Researcher: An isoleucine sits in a loop of our target, a bacterial enamine/imine deaminase, between a pair of alanines and a glycine-proline pair. The binder facing it is a nanobody, numbered sequentially rather than by an antibody scheme.

The target is: MSKKEILNTDKAPAAIGPYNQAIKAGNTLYVSGQIPLVPETMELISTGVKDEAHQVLKNVEAILSNAGYSFQDVVKASIFLSDMDNFALVNEVYAEYFKEAQPARECVAVKTLPKNVNVEISVIAWKD

The starting nanobody is: QVQLVESGGGLVRPGGSLRLSCAASGSLSSLLSVGWYRQAPGKQRELVARITKWGNIVYADSVKGRFTISRDNAKNAVYLQMNSLKPEDTAVYYCNAYEDEFLDDEYWGQGTQVTVSS

Co-folded model of the target and the binder:
Amino acid sequence: MSKKEILNTDKAPAAIGPYNQAIKAGNTLYVSGQIPLVPETMELISTGVKDEAHQVLKNVEAILSNAGYSFQDVVKASIFLSDMDNFALVNEVYAEYFKEAQPARECVAVKTLPKNVNVEISVIAWKD
Amino acid sequence: QVQLVESGGGLVRPGGSLRLSCAASGSLSSLLSVGWYRQAPGKQRELVARITKWGNIVYADSVKGRFTISRDNAKNAVYLQMNSLKPEDTAVYYCNAYEDEFLDDEYWGQGTQVTVSS
Repeated sequence: MSKKEILNTDKAPAAIGPYNQAIKAGNTLYVSGQIPLVPETMELISTGVKDEAHQVLKNVEAILSNAGYSFQDVVKASIFLSDMDNFALVNEVYAEYFKEAQPARECVAVKTLPKNVNVEISVIAWKD
Repeated sequence: QVQLVESGGGLVRPGGSLRLSCAASGSLSSLLSVGWYRQAPGKQRELVARITKWGNIVYADSVKGRFTISRDNAKNAVYLQMNSLKPEDTAVYYCNAYEDEFLDDEYWGQGTQVTVSS
């Protein structure tokens, strides 16, 4: 018996590889890392790191909402940056979306992100 | 370098059907995903449907239940079956493909016109 559900929405960037936007396993939702693609056009936001962070979190929000979850249900957030010098700006935006409930979090800088973006965020959400 | 050629566009009355095809110059199996986009006059290009070589499919909400994307490796083509067409579906339809997930190696066809009018 599989208790795994595949979730897709056109309100977030469509998958182009061997992954899904999200997988729900029991009460837990696993959301693929989001980059600042605009869902309708698949074009990148390139107007600054804060604009990138907003688009990333809007994509996360769309995936959560499609599955019946919200940011309050997020228990783990992973933030990947192109440069840790961007952290303060990204954190300012992040705090707007995680205002009322804060998950466990990791934040690291990596050598290269997909499409050379500056921000990628993935989340794990849970609710009973 | 991959060339994508769309065909099957035309004029159709509301409620009618069309089948678009996208032929690739190389092997379709080398493309990770193929999608259909459309652009109506004065509007931004929008996703219609996308299929990966692993069978993941996404449709725009506006076409769900009416359009079907499929992939035929034997004929080296991706199809978009469009049923129950509406005037709002009038647009130029473009085939799009990605060859590599992590590089900006995407390809576009030149487009095929679909016109739905009474």

How do they meet?

Modeller: Every structure and outcome here is a computational prediction, with no assay behind it. That isoleucine is the target's I16, and the binder's S33, R50, T52 and Y98 gather around it. Farther out, the binder's D61 and D104 form salt bridges with the target's K11 and K115, respectively.

Researcher: What does the binder mutation N56R, in CDR2, do?

Modeller: The predicted effect is negative. N56 hydrogen-bonds to the target's N20, while the arginine variant has no reliable placement. A long, charged side chain may be too much for this spot.

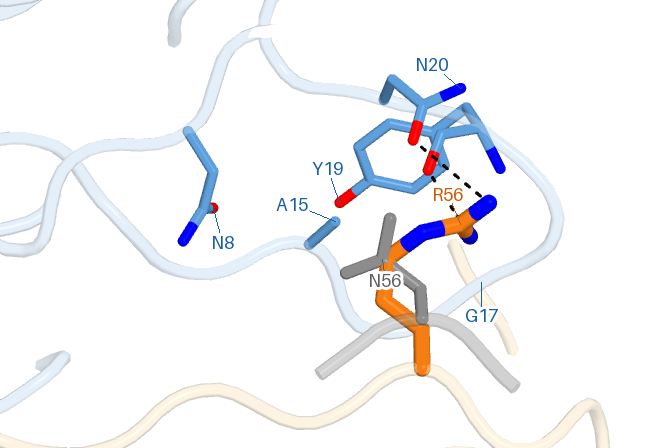
N56R near the target's N8, A15, G17, Y19 and N20, with the old side chain gray, the new one orange and target residues blue. Throughout, dashed lines are the polar contacts of just the one model drawn; a bond that most other predictions lack is treated as absent in the text.

Researcher: And E101F, in CDR3?

Modeller: It is expected to be a weaker binder. E101 rests against the target's G17 and Y19. Phenylalanine replaces a flexible acid with a bulky ring that may not fit there, though the resulting pose is too uncertain to tell.

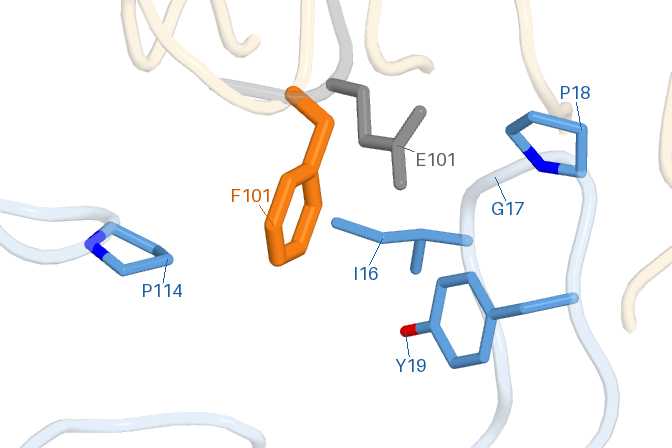
E101F with the target's I16, G17, P18, Y19 and P114.

Researcher: How does S33R, in CDR1, fare?

Modeller: It brings a predicted loss. The small serine lies against the target's I16, where arginine would plausibly crowd its neighbors and bring charge to a nonpolar surface. No dependable pose emerges.

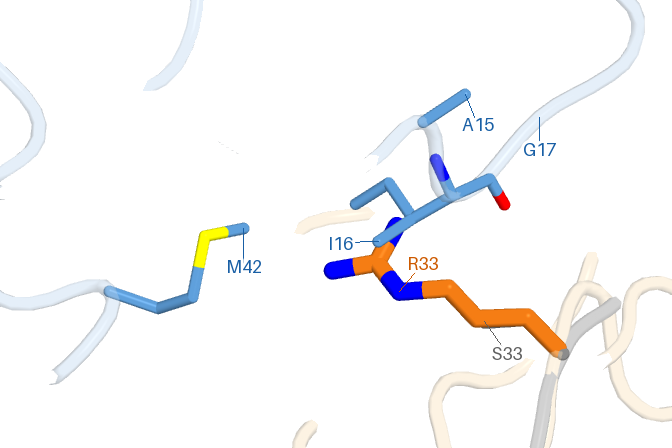
S33R laid onto the earlier design's pose, with the target's A15, I16, G17 and M42.

Researcher: What about W54F and N56Y together in CDR2?

Modeller: The pair has a negative predicted effect. W54 covers the target's G17 and P18, and N56 bonds to N20. The variant shrinks one side chain and enlarges the other, but its placement is unclear and neither mutation can be singled out.

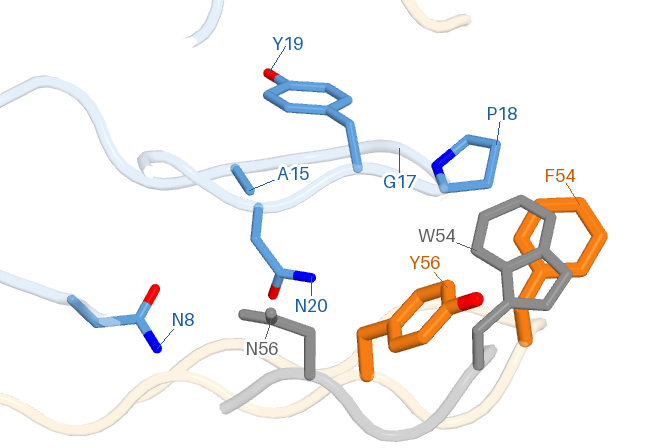
W54F and N56Y beside the target's N8, A15, G17, P18, Y19 and N20.

Researcher: Suppose CDR3 carries D104F.

Modeller: That variant is expected to bind more weakly. Phenylalanine cannot make the aspartate's salt bridge to the target's K115. This may explain the loss, although there is no trustworthy pose to check.

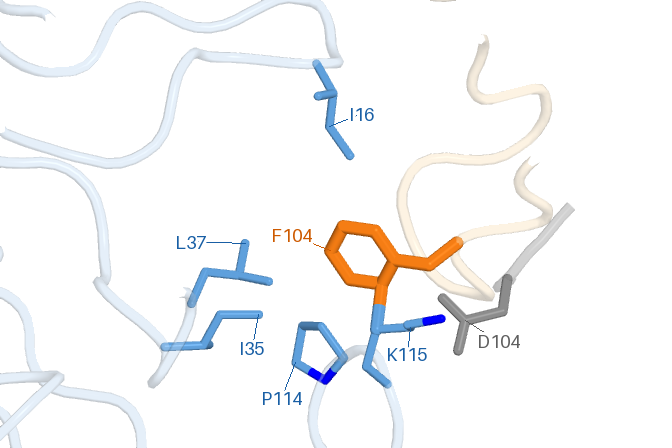
D104F with the target's I16, I35, L37, P114 and K115.

Researcher: And R50K, in CDR2?

Modeller: The result is a predicted loss. R50 leans on the target's I16, and with lysine the binder finds no convincing position. Both are positively charged, so arginine's reach or flat guanidinium group may be what matters.

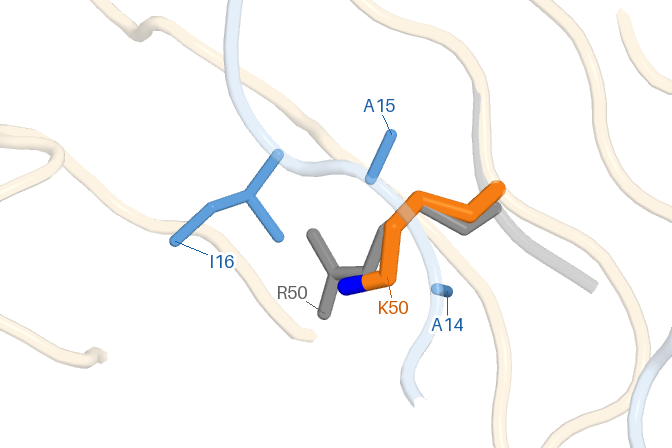
R50K beside the target's A14, A15 and I16.

Researcher: What happens with N56V, in CDR2?

Modeller: There is a large predicted gain, and this becomes the best design so far. The hydrogen bond to the target's N20 gives way to packing against that residue, which suggests that a compact nonpolar group suits the space better than an amide or a long side chain.

Contacts shift elsewhere too. The binder's V58 trades the target's A14 for T9, and the binder's L103 reaches M42. Backbone hydrogen bonds from the binder's L47 and D61 to the target's E40 and D10 disappear, so the benefit may involve a broader resettling.

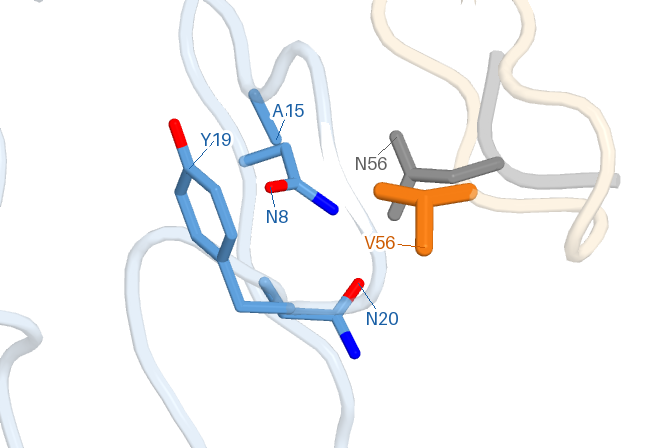
N56V with the target's N8, A15, Y19 and N20.

Researcher: With V56 kept, what do L32A in CDR1, V58L in CDR2 and Y98W in CDR3 do together?

Modeller: The predicted effect is positive, and all three carry forward in the best design so far. Y98 contacts the target's I16, whereas W98 spans I16, L37 and K115, as a broader ring can. At binder position 58, leucine rests on the target's D10 and A14, where valine meets N8, T9 and D10. Position 32 only grazes I16 either way.

The binder's framework also gains packing, Y37 on the target's T41 and M42, and Q44 on T41. Meanwhile the binder's R50 leaves I16, V56 eases off N20, and F102 loses a backbone hydrogen bond to K115. The tryptophan is an appealing explanation, but no variant isolates it.

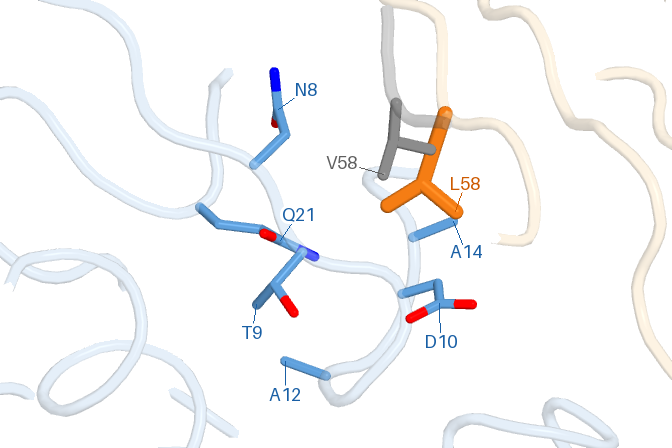
V58L with the target's N8, T9, D10, A12, A14 and Q21.

Researcher: On that background, how about R50Y with V56I, both in CDR2?

Modeller: This is expected to be a much weaker binder. R50 now sits on the target's A14, and V56 lightly brushes A15, G17, Y19 and N20. A rigid ring and an extra carbon could crowd this loop, but the pose is unresolved and either mutation could be responsible.

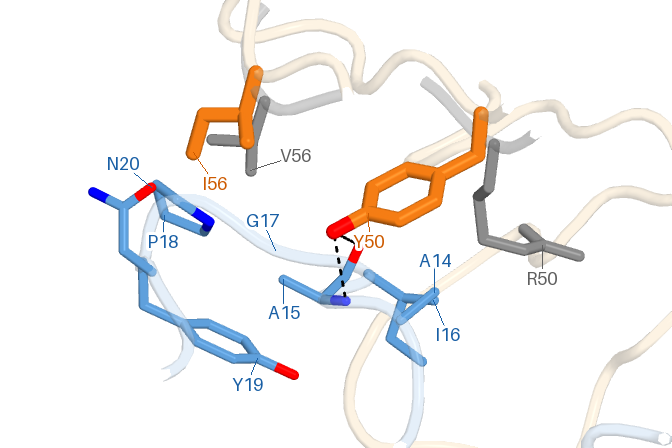
R50Y and V56I along the target's loop from A14 to N20.

Researcher: What does E101S do in CDR3?

Modeller: It gives a large predicted loss. In the best design so far, E101 lies across the target's I16 and G17, and the serine variant has no reliable pose. Since phenylalanine also fares poorly, glutamate's combination of length, flexibility and charge may suit this position.

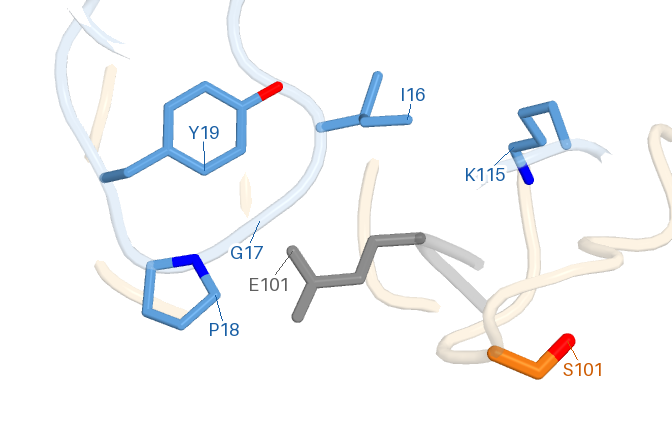
E101S laid onto the earlier design's pose, with the target's I16, G17, P18, Y19 and K115.

Researcher: And I57L, in CDR2?

Modeller: The predicted effect is negative. I57 just skims the target's N8, and leucine makes no lasting target contact. The binder's L58 picks up N8, while its Y37 loses T41. Moving the side chain's branch point might alter the local backbone, but the contacts give no clear cause.

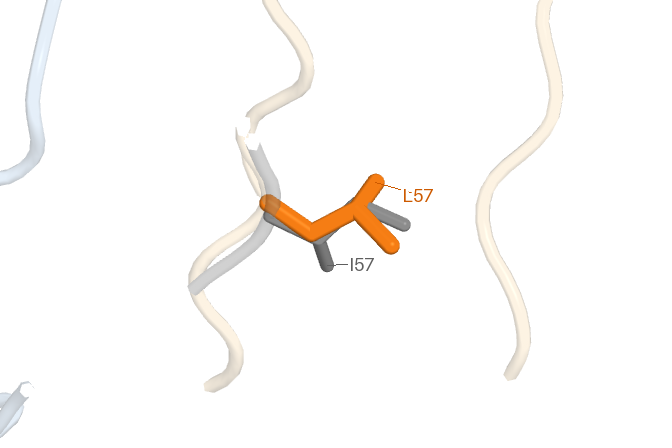
I57L, with no target residue close enough to be drawn.

Researcher: Consider A32T in CDR1, with F102W and L103P in CDR3.

Modeller: Together they make a large predicted loss. A32 is marginal to the target's I16, but F102 rests on P114, and both F102 and L103 hydrogen-bond through backbone to K115. Proline lacks an amide hydrogen and restricts the chain, so it could disturb that arrangement. With three mutations and no settled pose, this remains a guess.

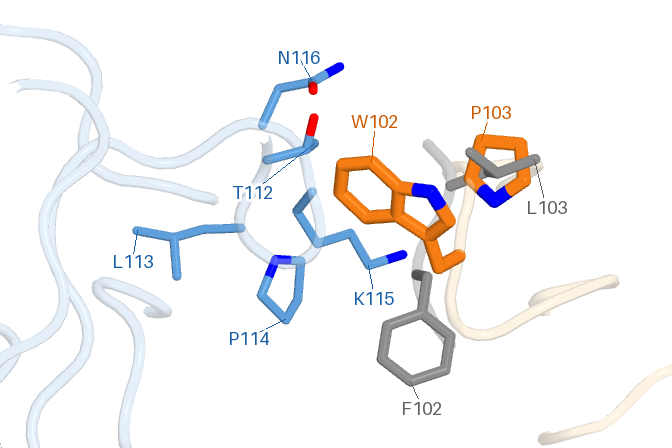
F102W and L103P beside the target's T112, L113, P114, K115 and N116.

Researcher: What about D100R, in CDR3?

Modeller: The predicted effect is roughly neutral, so the best design so far keeps D100. Its backbone hydrogen bond to the target's K115 is lost, and arginine has no persistent target contact. The binder's D104 gains a salt bridge to K115, which may compensate.

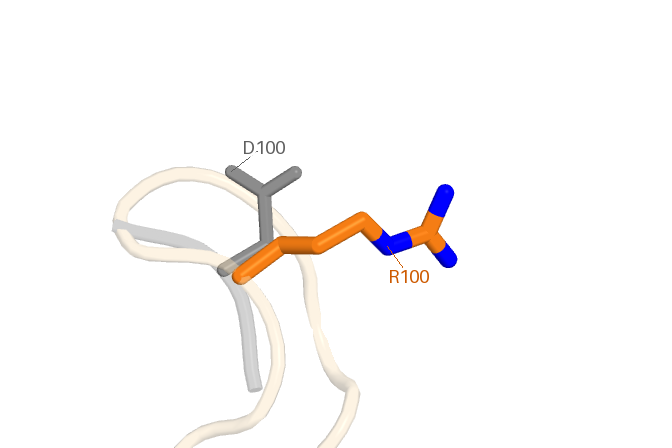
D100R, with no target residue near enough to appear.

Researcher: How do A32P in CDR1 and E101D and F102W in CDR3 fare together?

Modeller: The variant is expected to be a far weaker binder. Position 32 still only grazes the target's I16. The shorter D101 keeps I16 but loses G17. W102 merely brushes the target from L113 to N116, without F102's packing on P114 or its backbone bond to K115. A looser CDR3 is a plausible cause, though the individual effects cannot be separated.

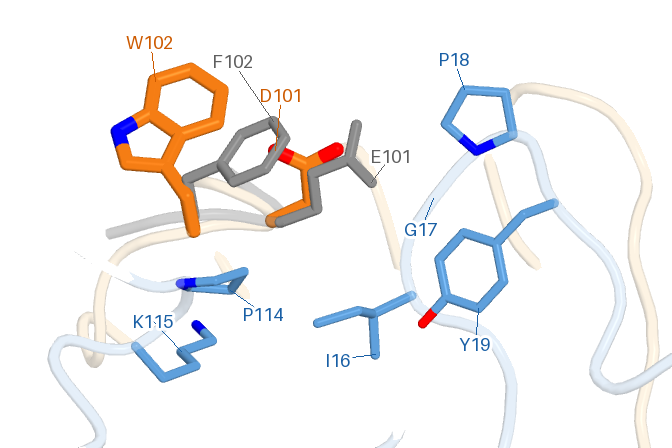
E101D and F102W with the target's I16, G17, P18, Y19, P114 and K115.

Researcher: And W54S, in CDR2?

Modeller: The predicted effect is strongly negative. Tryptophan covers the target's G17 and P18, while serine reaches only P18. The binder's Y37 and Q44 also lose their packing in the target's T41 and M42 patch. Glycine leaves the backbone exposed to a flat ring, and that fit may steady the whole binder.

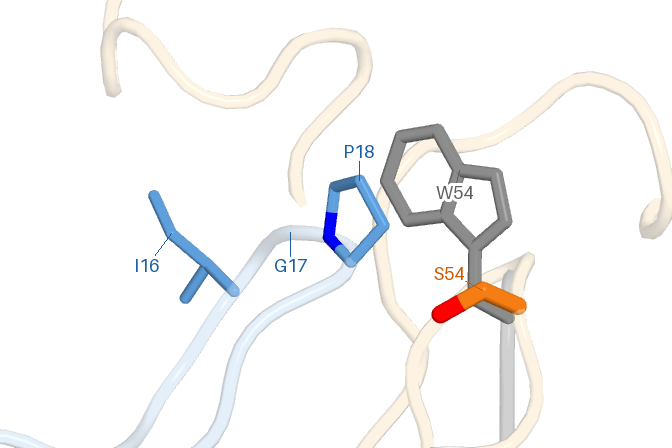
W54S beside the target's I16, G17 and P18.

Researcher: What comes of T52V in CDR2 with D104E in CDR3?

Modeller: A large predicted loss follows. T52 sits against the target's I16, and D104 only lightly meets K115. Valine removes a hydroxyl at similar size, and glutamate lengthens the acid. The variant cannot be placed with confidence, and the old contacts do not show which change matters.

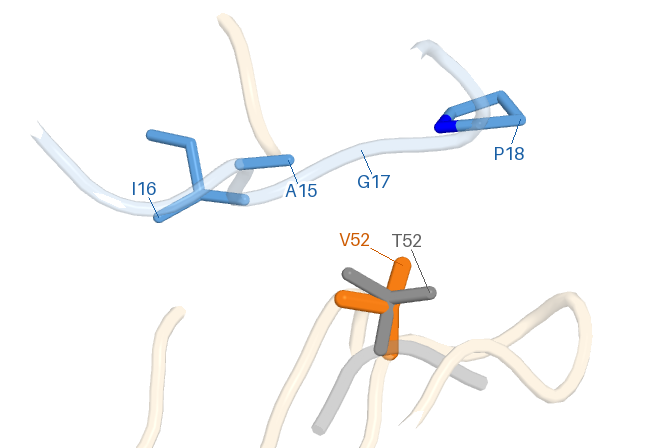
T52V with the target's A15, I16, G17 and P18.

Researcher: Suppose we combine A32T and S33G in CDR1 with E101R in CDR3.

Modeller: Expect a much weaker binder. A32 skims the target's I16, S33 rests on it, and E101 covers I16 and G17. Glycine removes a contacting side chain, while arginine reverses a charge near the same loop. Both could hurt, but the pose is uncertain and no single mutation can be blamed.

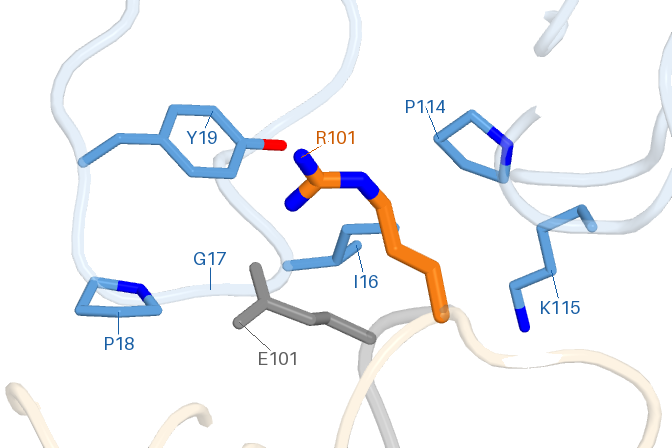
E101R with the target's I16, G17, P18, Y19, P114 and K115.

Researcher: And I57V with Y59H, in CDR2?

Modeller: The pair yields a predicted gain and is kept. Before and after, binder position 57 only brushes the target's N8, and position 59 its D10. Both side chains become smaller, but the contacts do not explain the improvement or show which mutation provides it.

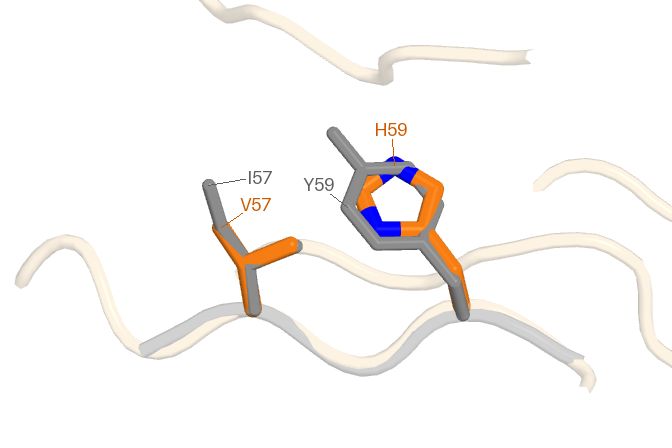
I57V and Y59H, with no target residue close enough to be drawn.

Researcher: Which design is best overall?

Modeller: That one, carrying L32A, N56V, I57V, V58L, Y59H and Y98W. It is expected to be a much stronger binder than the starting nanobody, and its interface is modelled with confidence.

Its sequence is: QVQLVESGGGLVRPGGSLRLSCAASGSLSSLASVGWYRQAPGKQRELVARITKWGVVLHADSVKGRFTISRDNAKNAVYLQMNSLKPEDTAVYYCNAWEDEFLDDEYWGQGTQVTVSS

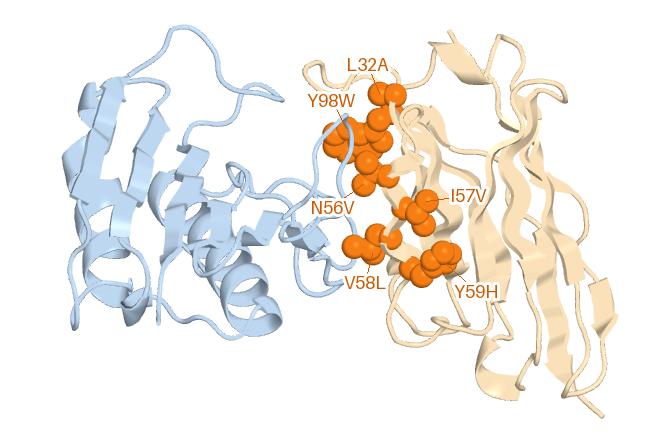
The whole final complex, with the target pale blue, the binder pale orange and side chains that differ from the start as orange spheres.

Researcher: So what does this target want from a binder?

Modeller: The predictions favor a close fit around the target's I16, G17 and P18. The binder supplies small polar S33 and T52, broad rings at W54 and W98, and glutamate at 101. Alongside, the target's A14 and A15 take the binder's R50, L58 and compact V56, the one mutation that gives a large predicted gain by itself.

On one flank, the predictions favor F102 against the target's P114, with backbone hydrogen bonds from binder positions 100, 102 and 103 to K115. Elsewhere, the framework's D61 pairs with the target's K11 despite the nearby like charge of D10, while the binder's Y37 rests on M42 and its L47 bonds through backbone to E40.

They disfavor arginine at binder positions 33 and 56, lysine at 50, serine at 54, leucine at 57, serine or phenylalanine at 101, and phenylalanine at 104. Combinations containing W102 or P103 also fare poorly, though their separate effects are unknown. Overall, the predictions favor side chains sized to these loops, with the backbone contacts of CDR3 preserved.